The binder covers a patch made of a short helix, the loops on either side of it and some neighbouring strand residues, where hydrophobic side chains lie among polar and charged ones. The patch belongs to the hypervirulence associated protein TUDOR domain-containing protein from Vibrio, and the binder is an antibody Fv.

Target sequence: MKTKRKAEDFKVDQKVSWTSQARGAVTKKSGKVVAIKPVGITSSAYAKANFPNHAKMFDGHLDSRKVTLLVEVPNGNAKPKLYLPYPSTLKDED

Starting design: VH: EVQLVQSGAEVKKPGSSVKVSCKASGGTFRYSRFSWVRQAPGQGLEWMGGILTVTGTINYAQKFQGRVTITADESTSTAYMELSSLRSEDTAVYYCARDGPGLFGFDIWGQGTLVTVSS VL: NFMLTQPHSVSESPGKTVTISCTRSSGDTENFLVYWYQQRPGSAPTTVIYRNKNRPSGVPDRFSGSIDSSSNSASLTISGLKTEDEADYYCQSFDFDLGVWVFGGGTKLTVL

Predicted structure:
């Protein structure tokens, strides 16, 4: 029986990938864990304080009671993107 | 184990600058925040500023904006704080402190660097 | 940004319980993390509570932290006071709007 991974099972600098679906399109994203947000703060506030130069791809205003993963995805020459993927959807990458 | 070792005590004249170093060993430098905190004789702790090394993001306390410069050198695992236009009221012990990526607060403190500003 | 207010001093007898308050002047109830540091004379501060109520390894369980976000307040409680608990205690929090740390003014604990 497989246990679903939680945010706490990941490490900063760990490379990960996942798939997401938006408006009928399925995309694969690959990135690097840059933070493991503790409880007691929203992801929005955490990102504003620590990643002001990232494009935030999430709202994250109601998650102060959750641990969340912040994953950075490169964006060519533009600001890197910051995502909050569900830990259970992540695959490990080299 | 994880340690922060600061440069030695300094005596400075008013109007000059001081640069204090903080070398980290035994831990991850890249993903930590390093803060500088000072304490004047008989006074409380005062946060001056800090750097998140992985992003290079720097924040300063408003009181020190324009006089403090904080940098980090990942190749030597060393953080620096430079305070310019020194005055006698800048006489204090200057601490560096580490906040790891989990917001554990300042879990590791340097030994402190006494900076005395006198004519 | 906000300020953190602590009593200047508190005192209590060995074996008793003391509570040190920390009040934030303003802030979002969803974003309130409080840290507590002990400082003995001539030494660097050490952490006794992080993220409101967590104890680092090696800190006795007679140290406890609590928070009331709706009233912008936090407390450090030390039970079974020992003479070695005599120190200065600082609360600290992060201003997530400005990206800065804020210390309280400190509390001198005397164990009589």
């Amino acid at each position: 029986m497989k246990t679903k991974r939680k945010a706490e099972d990941f490490k900063v600098d760990q490379k990960v990938s996942w798939t997401s679906q938006a408006r009928g399109a399925v995309t694969k994203k690959s990135g690097k864990v840059v933070a493991i947000k503790p409880v007691g703060i929203t992801s929005s506030a955490y990102a504003k304080a620590n990643f002001p130069n990232h494009a935030k791809m999430f709202d994250g205003h109601l998650d102060s009671r959750k641990v969340t993963l912040l994953v950075e995805v490169p964006n060519g020459n533009a600001k890197p993107k910051l995502y909050l993927p569900y830990p259970s959807t992540l695959k490990d990458e080299d | 184990e994880v340690q922060l070792v600061q440069s030695g005590a300094e005596v400075k004249k008013p109007g000059s600058s001081v640069k204090v170093s903080c070398k980290a060993s035994g831990g991850t430098f890249r993903y930590s925040r390093f803060s500088w905190v000072r304490q004047a004789p008989g006074q409380g702790l005062e946060w001056m500023g800090g750097i998140l090394t992985v992003t290079g993001t720097i924040n300063y306390a408003q009181k020190f904006q324009g006089r403090v410069t904080i940098t980090a050198d990942e190749s030597t695992s060393t953080a620096y704080m430079e305070l310019s236009s020194l005055r006698s009221e800048d006489t204090a012990v200057y601490y560096c402190a580490r906040d790891g990526p989990g917001l554990f607060g300042f879990d590791i403190w340097g030994q402190g660097t006494l900076v005395t500003v006198s004519s | 940004n906000f300020m953190l207010t602590q009593p200047h001093s508190v005192s209590e007898s060995p074996g008793k319980t003391v509570t040190i308050s920390c009040t934030r002047s303003s802030g979002d109830t969803e974003n309130f993390l409080v840290y507590w540091y002990q400082q003995r004379p001539g030494s660097a501060p050490t952490t006794v509570i992080y993220r409101n109520k967590n104890r680092p390894s090696g800190v006795p369980d007679r140290f406890s932290g609590s928070i009331d976000s709706s009233s912008n307040s936090a407390s450090l409680t030390i039970s079974g006071l020992k003479t070695e608990d005599e120190a200065d205690y600082y609360c600290q929090s992060f201003d997530f709007d400005l990206g800065v740390w804020v210390f309280g003014g400190g509390t001198k604990l005397t164990v009589l």

All structures and binding effects here are evaluated in silico, not measured. Numbering is sequential along each chain; binder residues are marked heavy or light, and unmarked residues are the target's. Each candidate is built on the running best, initially the starting design, and its substitutions are kept only if predicted binding improves.

The first candidate combines heavy Tyr31→Asn, heavy Thr55→Ser and heavy Pro101→Leu. The tyrosine lies against Val12 and hydrogen-bonds to Asp13, the threonine touches Phe51, and the proline touches Val12. Predicted affinity stands above that of the starting design, so all three carry forward. Heavy Leu101 rests against Asn50 and Phe51, and its backbone hydrogen-bonds to Tyr46. The other two new residues only graze the target, making the leucine a plausible but unproven contributor.

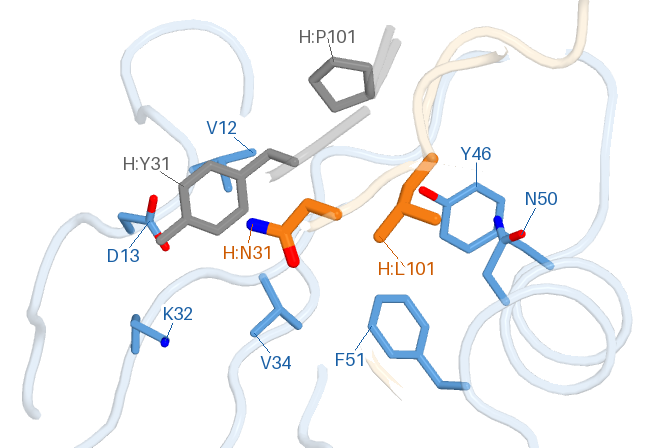
Heavy Pro101→Leu and heavy Tyr31→Asn near Val12, Asp13, Tyr46 and Phe51, with old side chains gray, new ones orange and target residues blue. Only one of the repeated predictions is pictured each time, with dashes for its possible hydrogen bonds; only those that persist from model to model count as bonds in the text.

Next come heavy Gly102→Gln, light Glu30→Arg and light Leu33→Gln. The glycine skims Ile36, Pro38 and Tyr46, the glutamate touches Thr42, and the leucine covers Gly40 and Ile41. As a result, computed affinity is lost. Light Arg30 and light Gln33 hydrogen-bond to the backbones of His61 and Val39 respectively, while heavy Gln102 makes little contact. The new bonds may not repay the lost packing against Ile41.

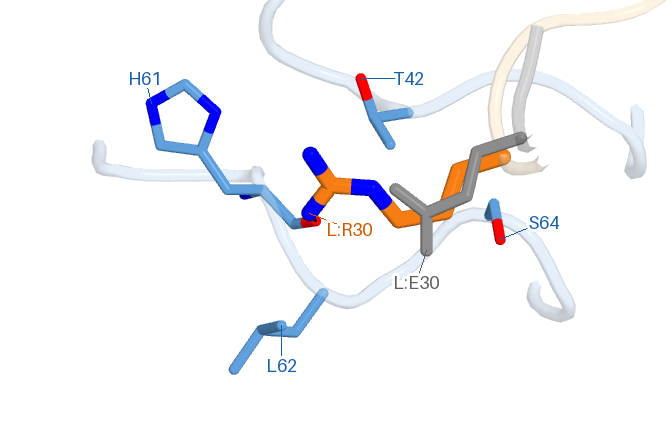
Light Glu30→Arg near Thr42, His61 and Ser64.

Heavy Gly100→Asp alters a CDR-H3 residue with no lasting target contact. Binding-wise, the variant is predicted to be improved, and it becomes the running best. The aspartate also stays clear of the target, so contacts do not explain the gain. Replacing a flexible glycine might steady the loop.

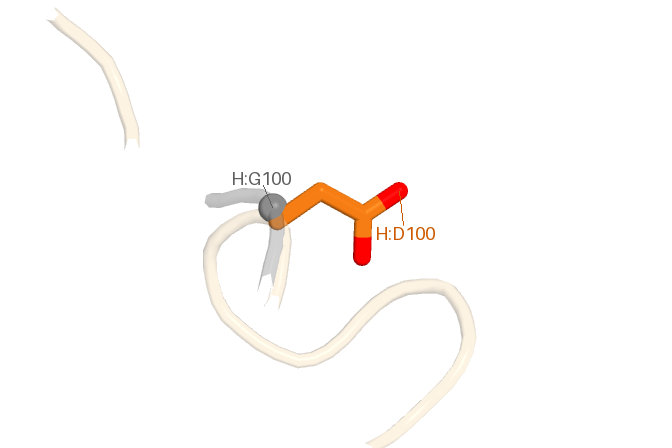
Heavy Gly100→Asp, with no target residue close enough to draw.

Light Glu30→Arg, light Asn31→Val and light Asp97→Leu replace, respectively, a contact with Thr42, hydrogen bonds to its backbone and side chain, and a salt bridge to Lys48. Modelled affinity stands far below that of the running best. No reliable bound structure emerges, but valine and leucine side chains cannot make those polar bonds, which is a likely cost.

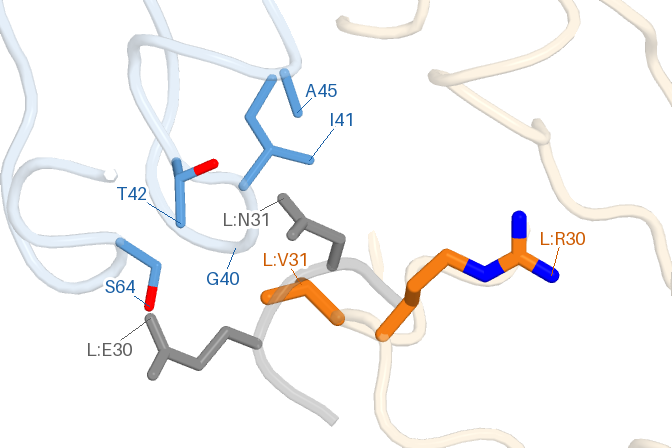
Light Asn31→Val and light Glu30→Arg laid onto the earlier pose, near Ile41 and Thr42.

Light Leu33→His changes only the residue covering Gly40 and Ile41. Much predicted affinity is lost. The histidine hydrogen-bonds to the Gly40 backbone but gives up the packing; the binder shifts, and light Asn31 loses its bond to the Thr42 backbone. This loop seems better served by a nonpolar neighbour than by another hydrogen bond.

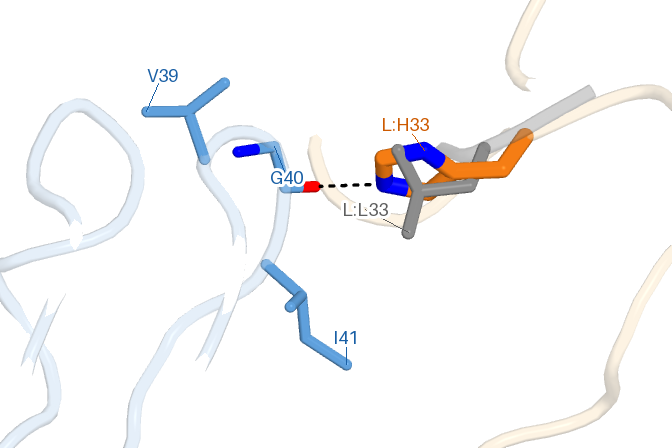
Light Leu33→His beside Val39, Gly40 and Ile41.

Another candidate joins heavy Ser55→Arg, light Arg51→Gly and light Asp97→Ser. The old serine grazes Pro52 and Asn53, the arginine leans on Pro38, and the aspartate pairs with Lys48. Computed binding is impaired. In a shifted pose, heavy Arg55 hydrogen-bonds to His54 and forms a salt bridge with Glu72, apparently too little to offset losing the Pro38 contact and the Lys48 bridge.

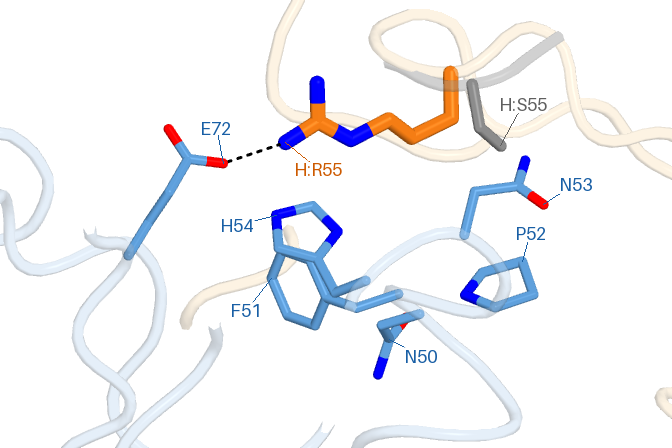
Heavy Ser55→Arg near Asn53, His54 and Glu72.

Light Leu33→Asn puts a similarly sized polar residue where leucine meets Gly40 and Ile41. Expected affinity falls far below that of the running best. The asparagine still touches Gly40 and bonds to its backbone but leaves Ile41, suggesting that this hydrophobic contact matters in the present design.

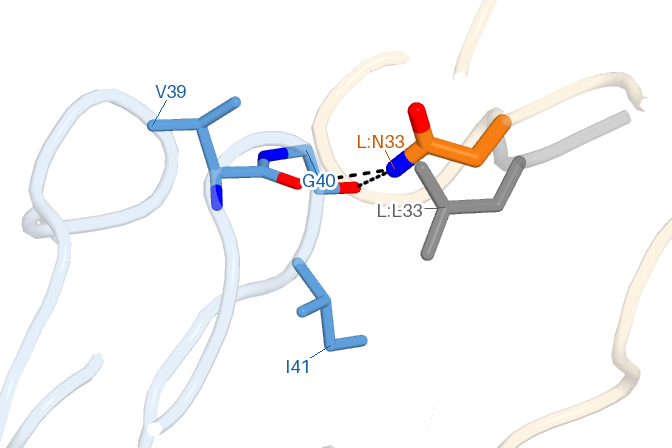
Light Leu33→Asn beside Val39, Gly40 and Ile41.

Heavy Ser55→Ala, heavy Leu103→Val and light Leu33→Asp arrive together. The serine skims Pro52 and Asn53, the heavy leucine touches Pro38, and the light leucine covers Gly40 and Ile41. The result is a large loss of predicted affinity. The binder cannot be placed with confidence; a charge beside Ile41 and a shorter reach toward Pro38 could both contribute.

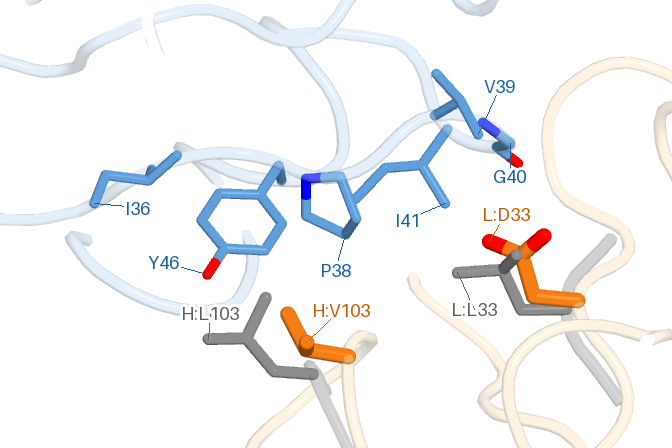
Heavy Leu103→Val and light Leu33→Asp laid onto the earlier pose, near Pro38, Gly40 and Ile41.

The next substitutions are heavy Arg33→Gln, heavy Thr57→Asp and light Phe96→Ile. The arginine hydrogen-bonds to Asn50, the threonine brushes Pro52, and the phenylalanine nestles among Ile41, Ala45, Tyr46 and Ala49. Modelled binding is severely impaired. Without a dependable structure the cause is uncertain, though isoleucine probably cannot cover the helix as the broad ring does.

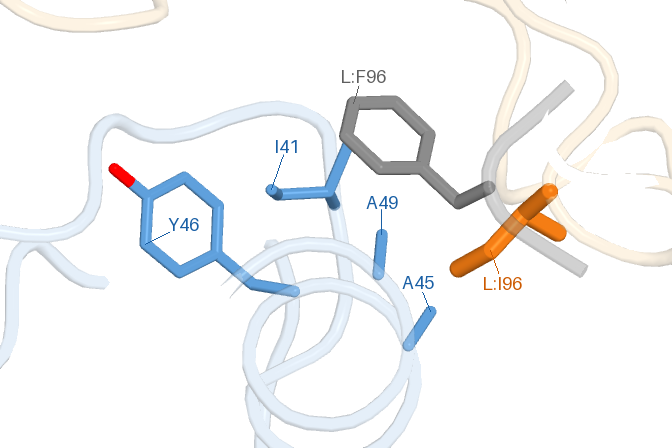
Light Phe96→Ile laid onto the earlier pose, among Ile41, Ala45, Tyr46 and Ala49.

Heavy Thr28→Leu, heavy Thr53→Leu and heavy Gly56→Asp all change residues lacking stable target contacts. Predicted affinity stands above that of the running best, and all three are kept. Heavy Leu28 reaches Val12, the heavy Asp56 backbone hydrogen-bonds to Asn53, and heavy Leu53 remains off the target. Heavy Asn31 also settles against Val12, and heavy Val54 against Val34 and Phe51. The broader interface probably helps, though no single substitution can take the credit.

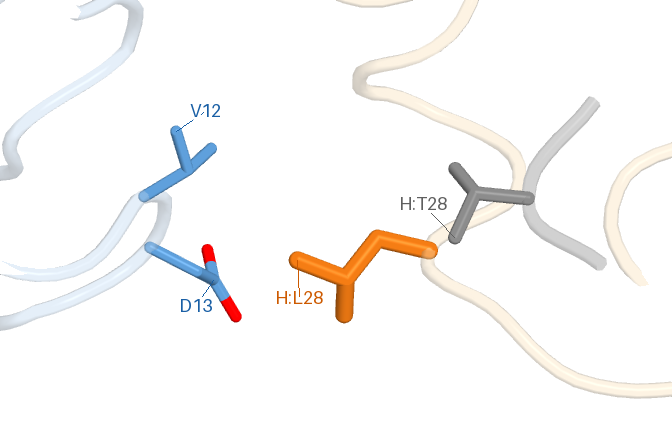
Heavy Thr28→Leu near Val12 and Asp13.

Heavy Asn31→Tyr, light Leu33→Asn and light Leu98→Val follow. The asparagine touches Val12, light Leu33 covers Gly40 and Ile41, and light Leu98 has no steady partner. Computed affinity is neither appreciably gained nor lost, so the running best stays. Heavy Tyr31 spans Val12, Asp13 and Val34 and bonds to Asp13, light Asn33 bonds to the Gly40 backbone, and the Asn53 bond disappears. Since light Leu33→Asn alone was costly earlier, the tyrosine may be compensating.

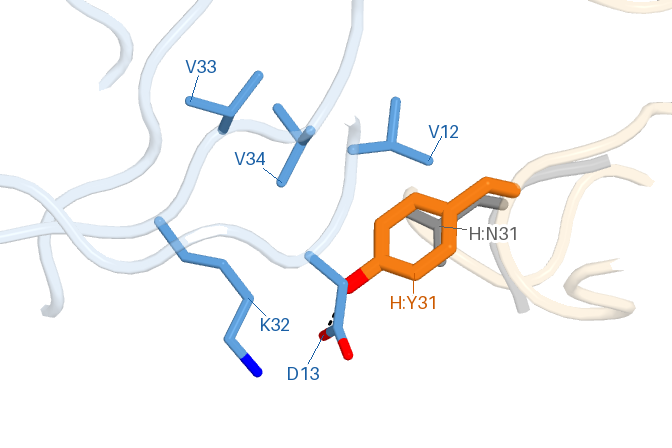
Heavy Asn31→Tyr near Val12, Asp13 and Val34.

Heavy Asn31→Leu, light Glu30→His and light Gly99→Leu replace a Val12 contact, a glutamate skimming Gly40, Thr42 and His61, and a glycine brushing Ala49. Binding-wise, the variant is predicted to be greatly impaired. Heavy Leu31 keeps Val12, light His30 has no partner, and light Leu99 meets Lys48 and Pro52. The binder shifts, parting heavy Leu28 from Val12, heavy Asp56 from Asn53 and heavy Leu103 from Pro38, which likely outweighs its new contacts.

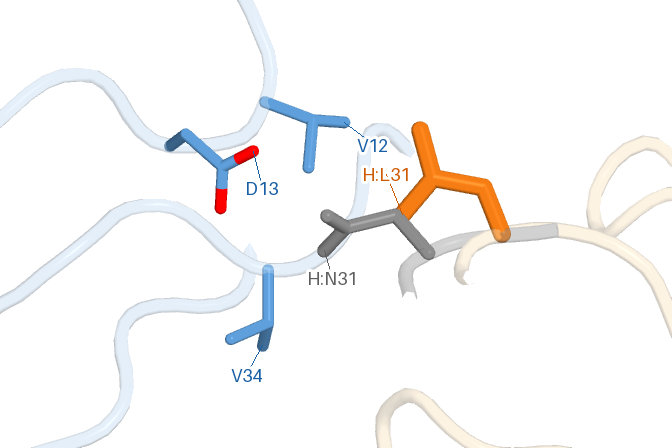
Heavy Asn31→Leu near Val12, Asp13 and Val34.

Light Gly99→Leu now appears alone, replacing the glycine beside Ala49. Modelled affinity stands below that of the running best. The leucine touches Lys48 and new hydrogen bonds form to the helix, but the Asn53 bond goes, as do contacts of light Asn31 with Ile41 and light Phe96 with Tyr46. Added bulk may disturb the surrounding fit.

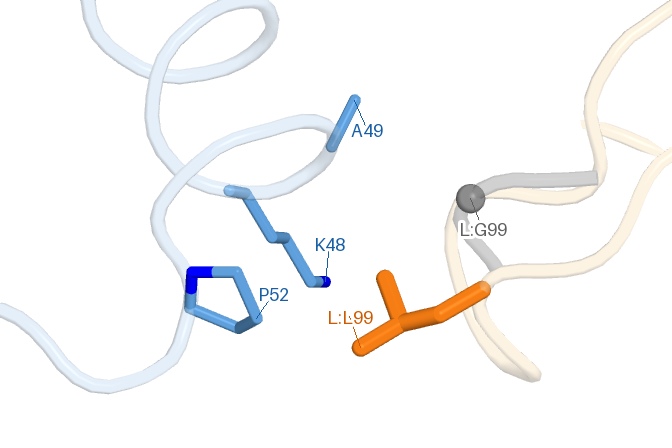
Light Gly99→Leu near Lys48, Ala49 and Pro52.

Another candidate carries heavy Leu28→Ser, heavy Leu53→Pro and heavy Ser55→Thr. The first leucine touches Val12, the second has no target partner, and the serine now lies against Phe51 and bonds to the Asn50 backbone. A great deal of predicted affinity is lost. None of the new residues engages firmly, and heavy Val54 and heavy Asp56 lose their contacts, perhaps because proline or the branched threonine reshapes CDR-H2.

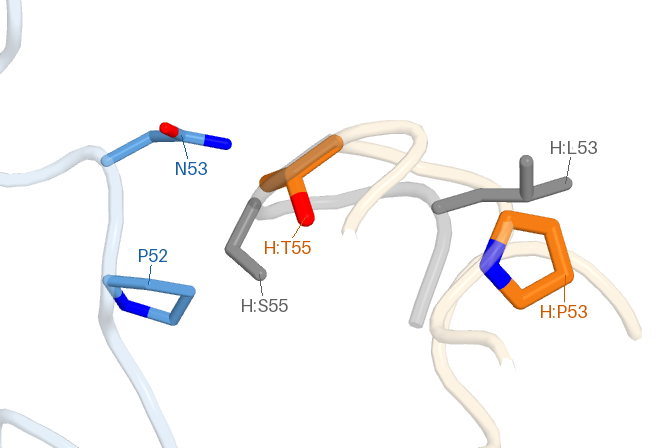
Heavy Ser55→Thr and heavy Leu53→Pro near Pro52 and Asn53, with the old binder laid onto the new pose.

Heavy Leu28→Met, light Phe32→Leu and light Arg51→Tyr alter residues that respectively touch Val12, graze Gly40 and lean on Pro38. Computed binding is sharply impaired. Light Tyr51 meets Gly40 instead, while the other two make no lasting contact. Despite gains elsewhere, the heavy chain loses contacts with Val12, Val34 and Asn53, a possible cause.

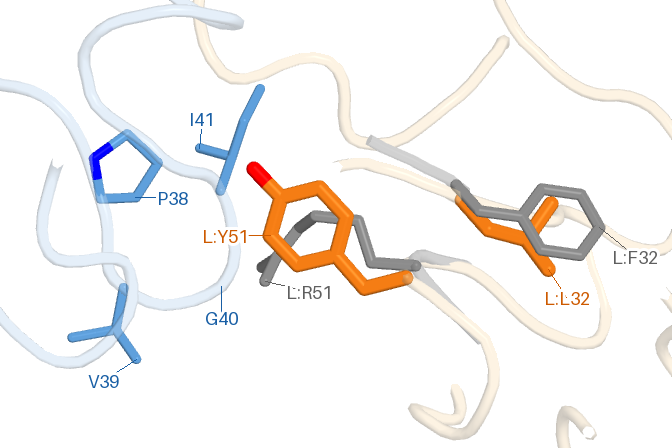
Light Arg51→Tyr and light Phe32→Leu near Pro38 and Gly40, with the old binder laid onto the new pose.

Heavy Asn31→Tyr, heavy Leu101→Val and light Asn31→Ile change the partners of Val12, of Phe51, and of Ile41 and Thr42. Expected affinity stands below that of the running best. The tyrosine again bonds to Asp13, but the valine trades Phe51 for Ala35 and a backbone bond to Tyr46, and the isoleucine merely brushes Ile41. Losing both Thr42 hydrogen bonds is a likely part of the cost.

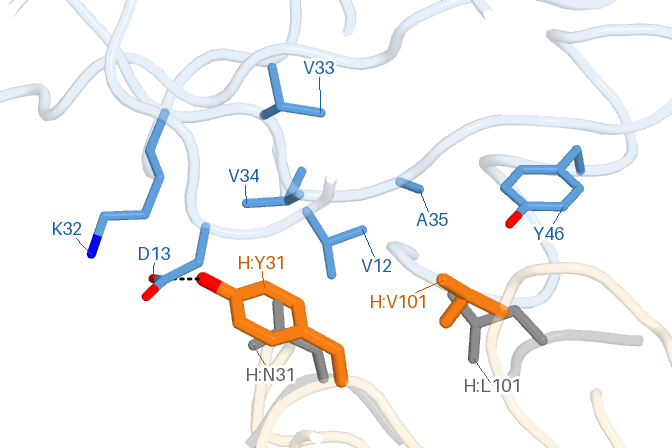
Heavy Asn31→Tyr and heavy Leu101→Val near Val12, Asp13, Ala35 and Tyr46.

Heavy Gly102→Arg adds a long, charged side chain where there is no steady contact. As a result, predicted affinity is lost. The arginine only skims Ile36 and Pro38; some neighbouring packing is gained, but light Leu33 leaves Ile41 and the Asn53 bond breaks. This nonpolar spot may suit large polar residues poorly, consistent with the earlier glutamine candidate.

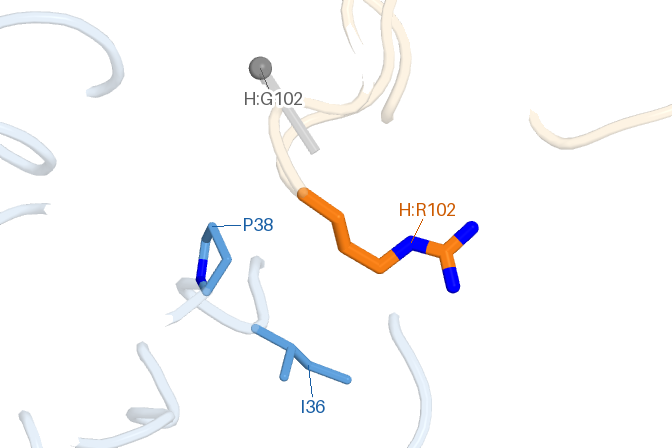
Heavy Gly102→Arg near Ile36 and Pro38, with the old binder laid onto the new pose.

Heavy Leu101→Phe, light Leu33→Trp and light Gly99→Lys enlarge the residues facing Phe51, the Gly40–Ile41 pair and Ala49. Modelled binding is strongly impaired. No trustworthy pose results, so crowding is only a reasonable guess.

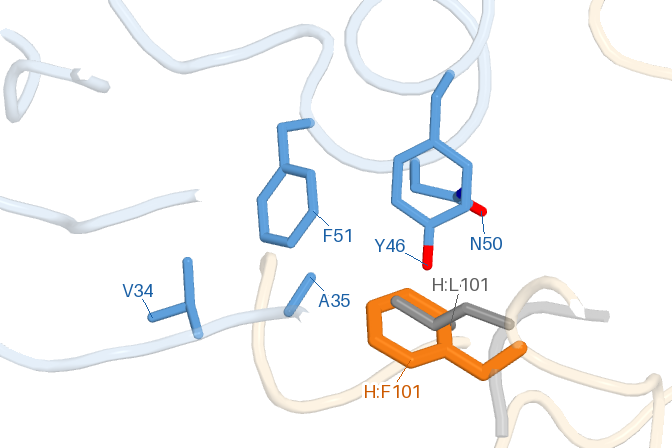
Heavy Leu101→Phe near Val34, Tyr46, Asn50 and Phe51.

The best design overall, predicted to bind far better than the start, carries heavy Thr28→Leu, heavy Tyr31→Asn, heavy Thr53→Leu, heavy Thr55→Ser, heavy Gly56→Asp, heavy Gly100→Asp and heavy Pro101→Leu.

Final design: VH: EVQLVQSGAEVKKPGSSVKVSCKASGGLFRNSRFSWVRQAPGQGLEWMGGILLVSDTINYAQKFQGRVTITADESTSTAYMELSSLRSEDTAVYYCARDDLGLFGFDIWGQGTLVTVSS VL: NFMLTQPHSVSESPGKTVTISCTRSSGDTENFLVYWYQQRPGSAPTTVIYRNKNRPSGVPDRFSGSIDSSSNSASLTISGLKTEDEADYYCQSFDFDLGVWVFGGGTKLTVL

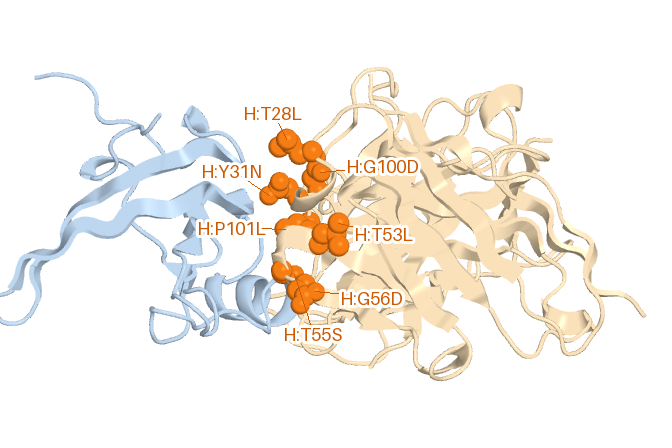
The whole final complex, target pale blue and binder pale orange, with side chains that differ from the start as orange spheres.

The predictions favor moderately sized hydrophobic side chains over this target's nonpolar patches: heavy Leu28 on Val12, heavy Val54 and heavy Leu101 around Phe51, heavy Leu103 beside light Arg51 on Pro38, and light Leu33 on Gly40 and Ile41, with the light Phe96 ring across the helix. They favor polar partners at specific points: light Asn31 for Thr42, light Asp97 for Lys48, heavy Arg33 and heavy Ser55 for Asn50, and the heavy Asp56 backbone for Asn53. Heavy Asp100 is preferred without any lasting contact. Many of these preferences rest on grouped substitutions. The clearest things to avoid, each seen in isolation, are polar replacements for light Leu33 and bulky replacements for light Gly99 or heavy Gly102.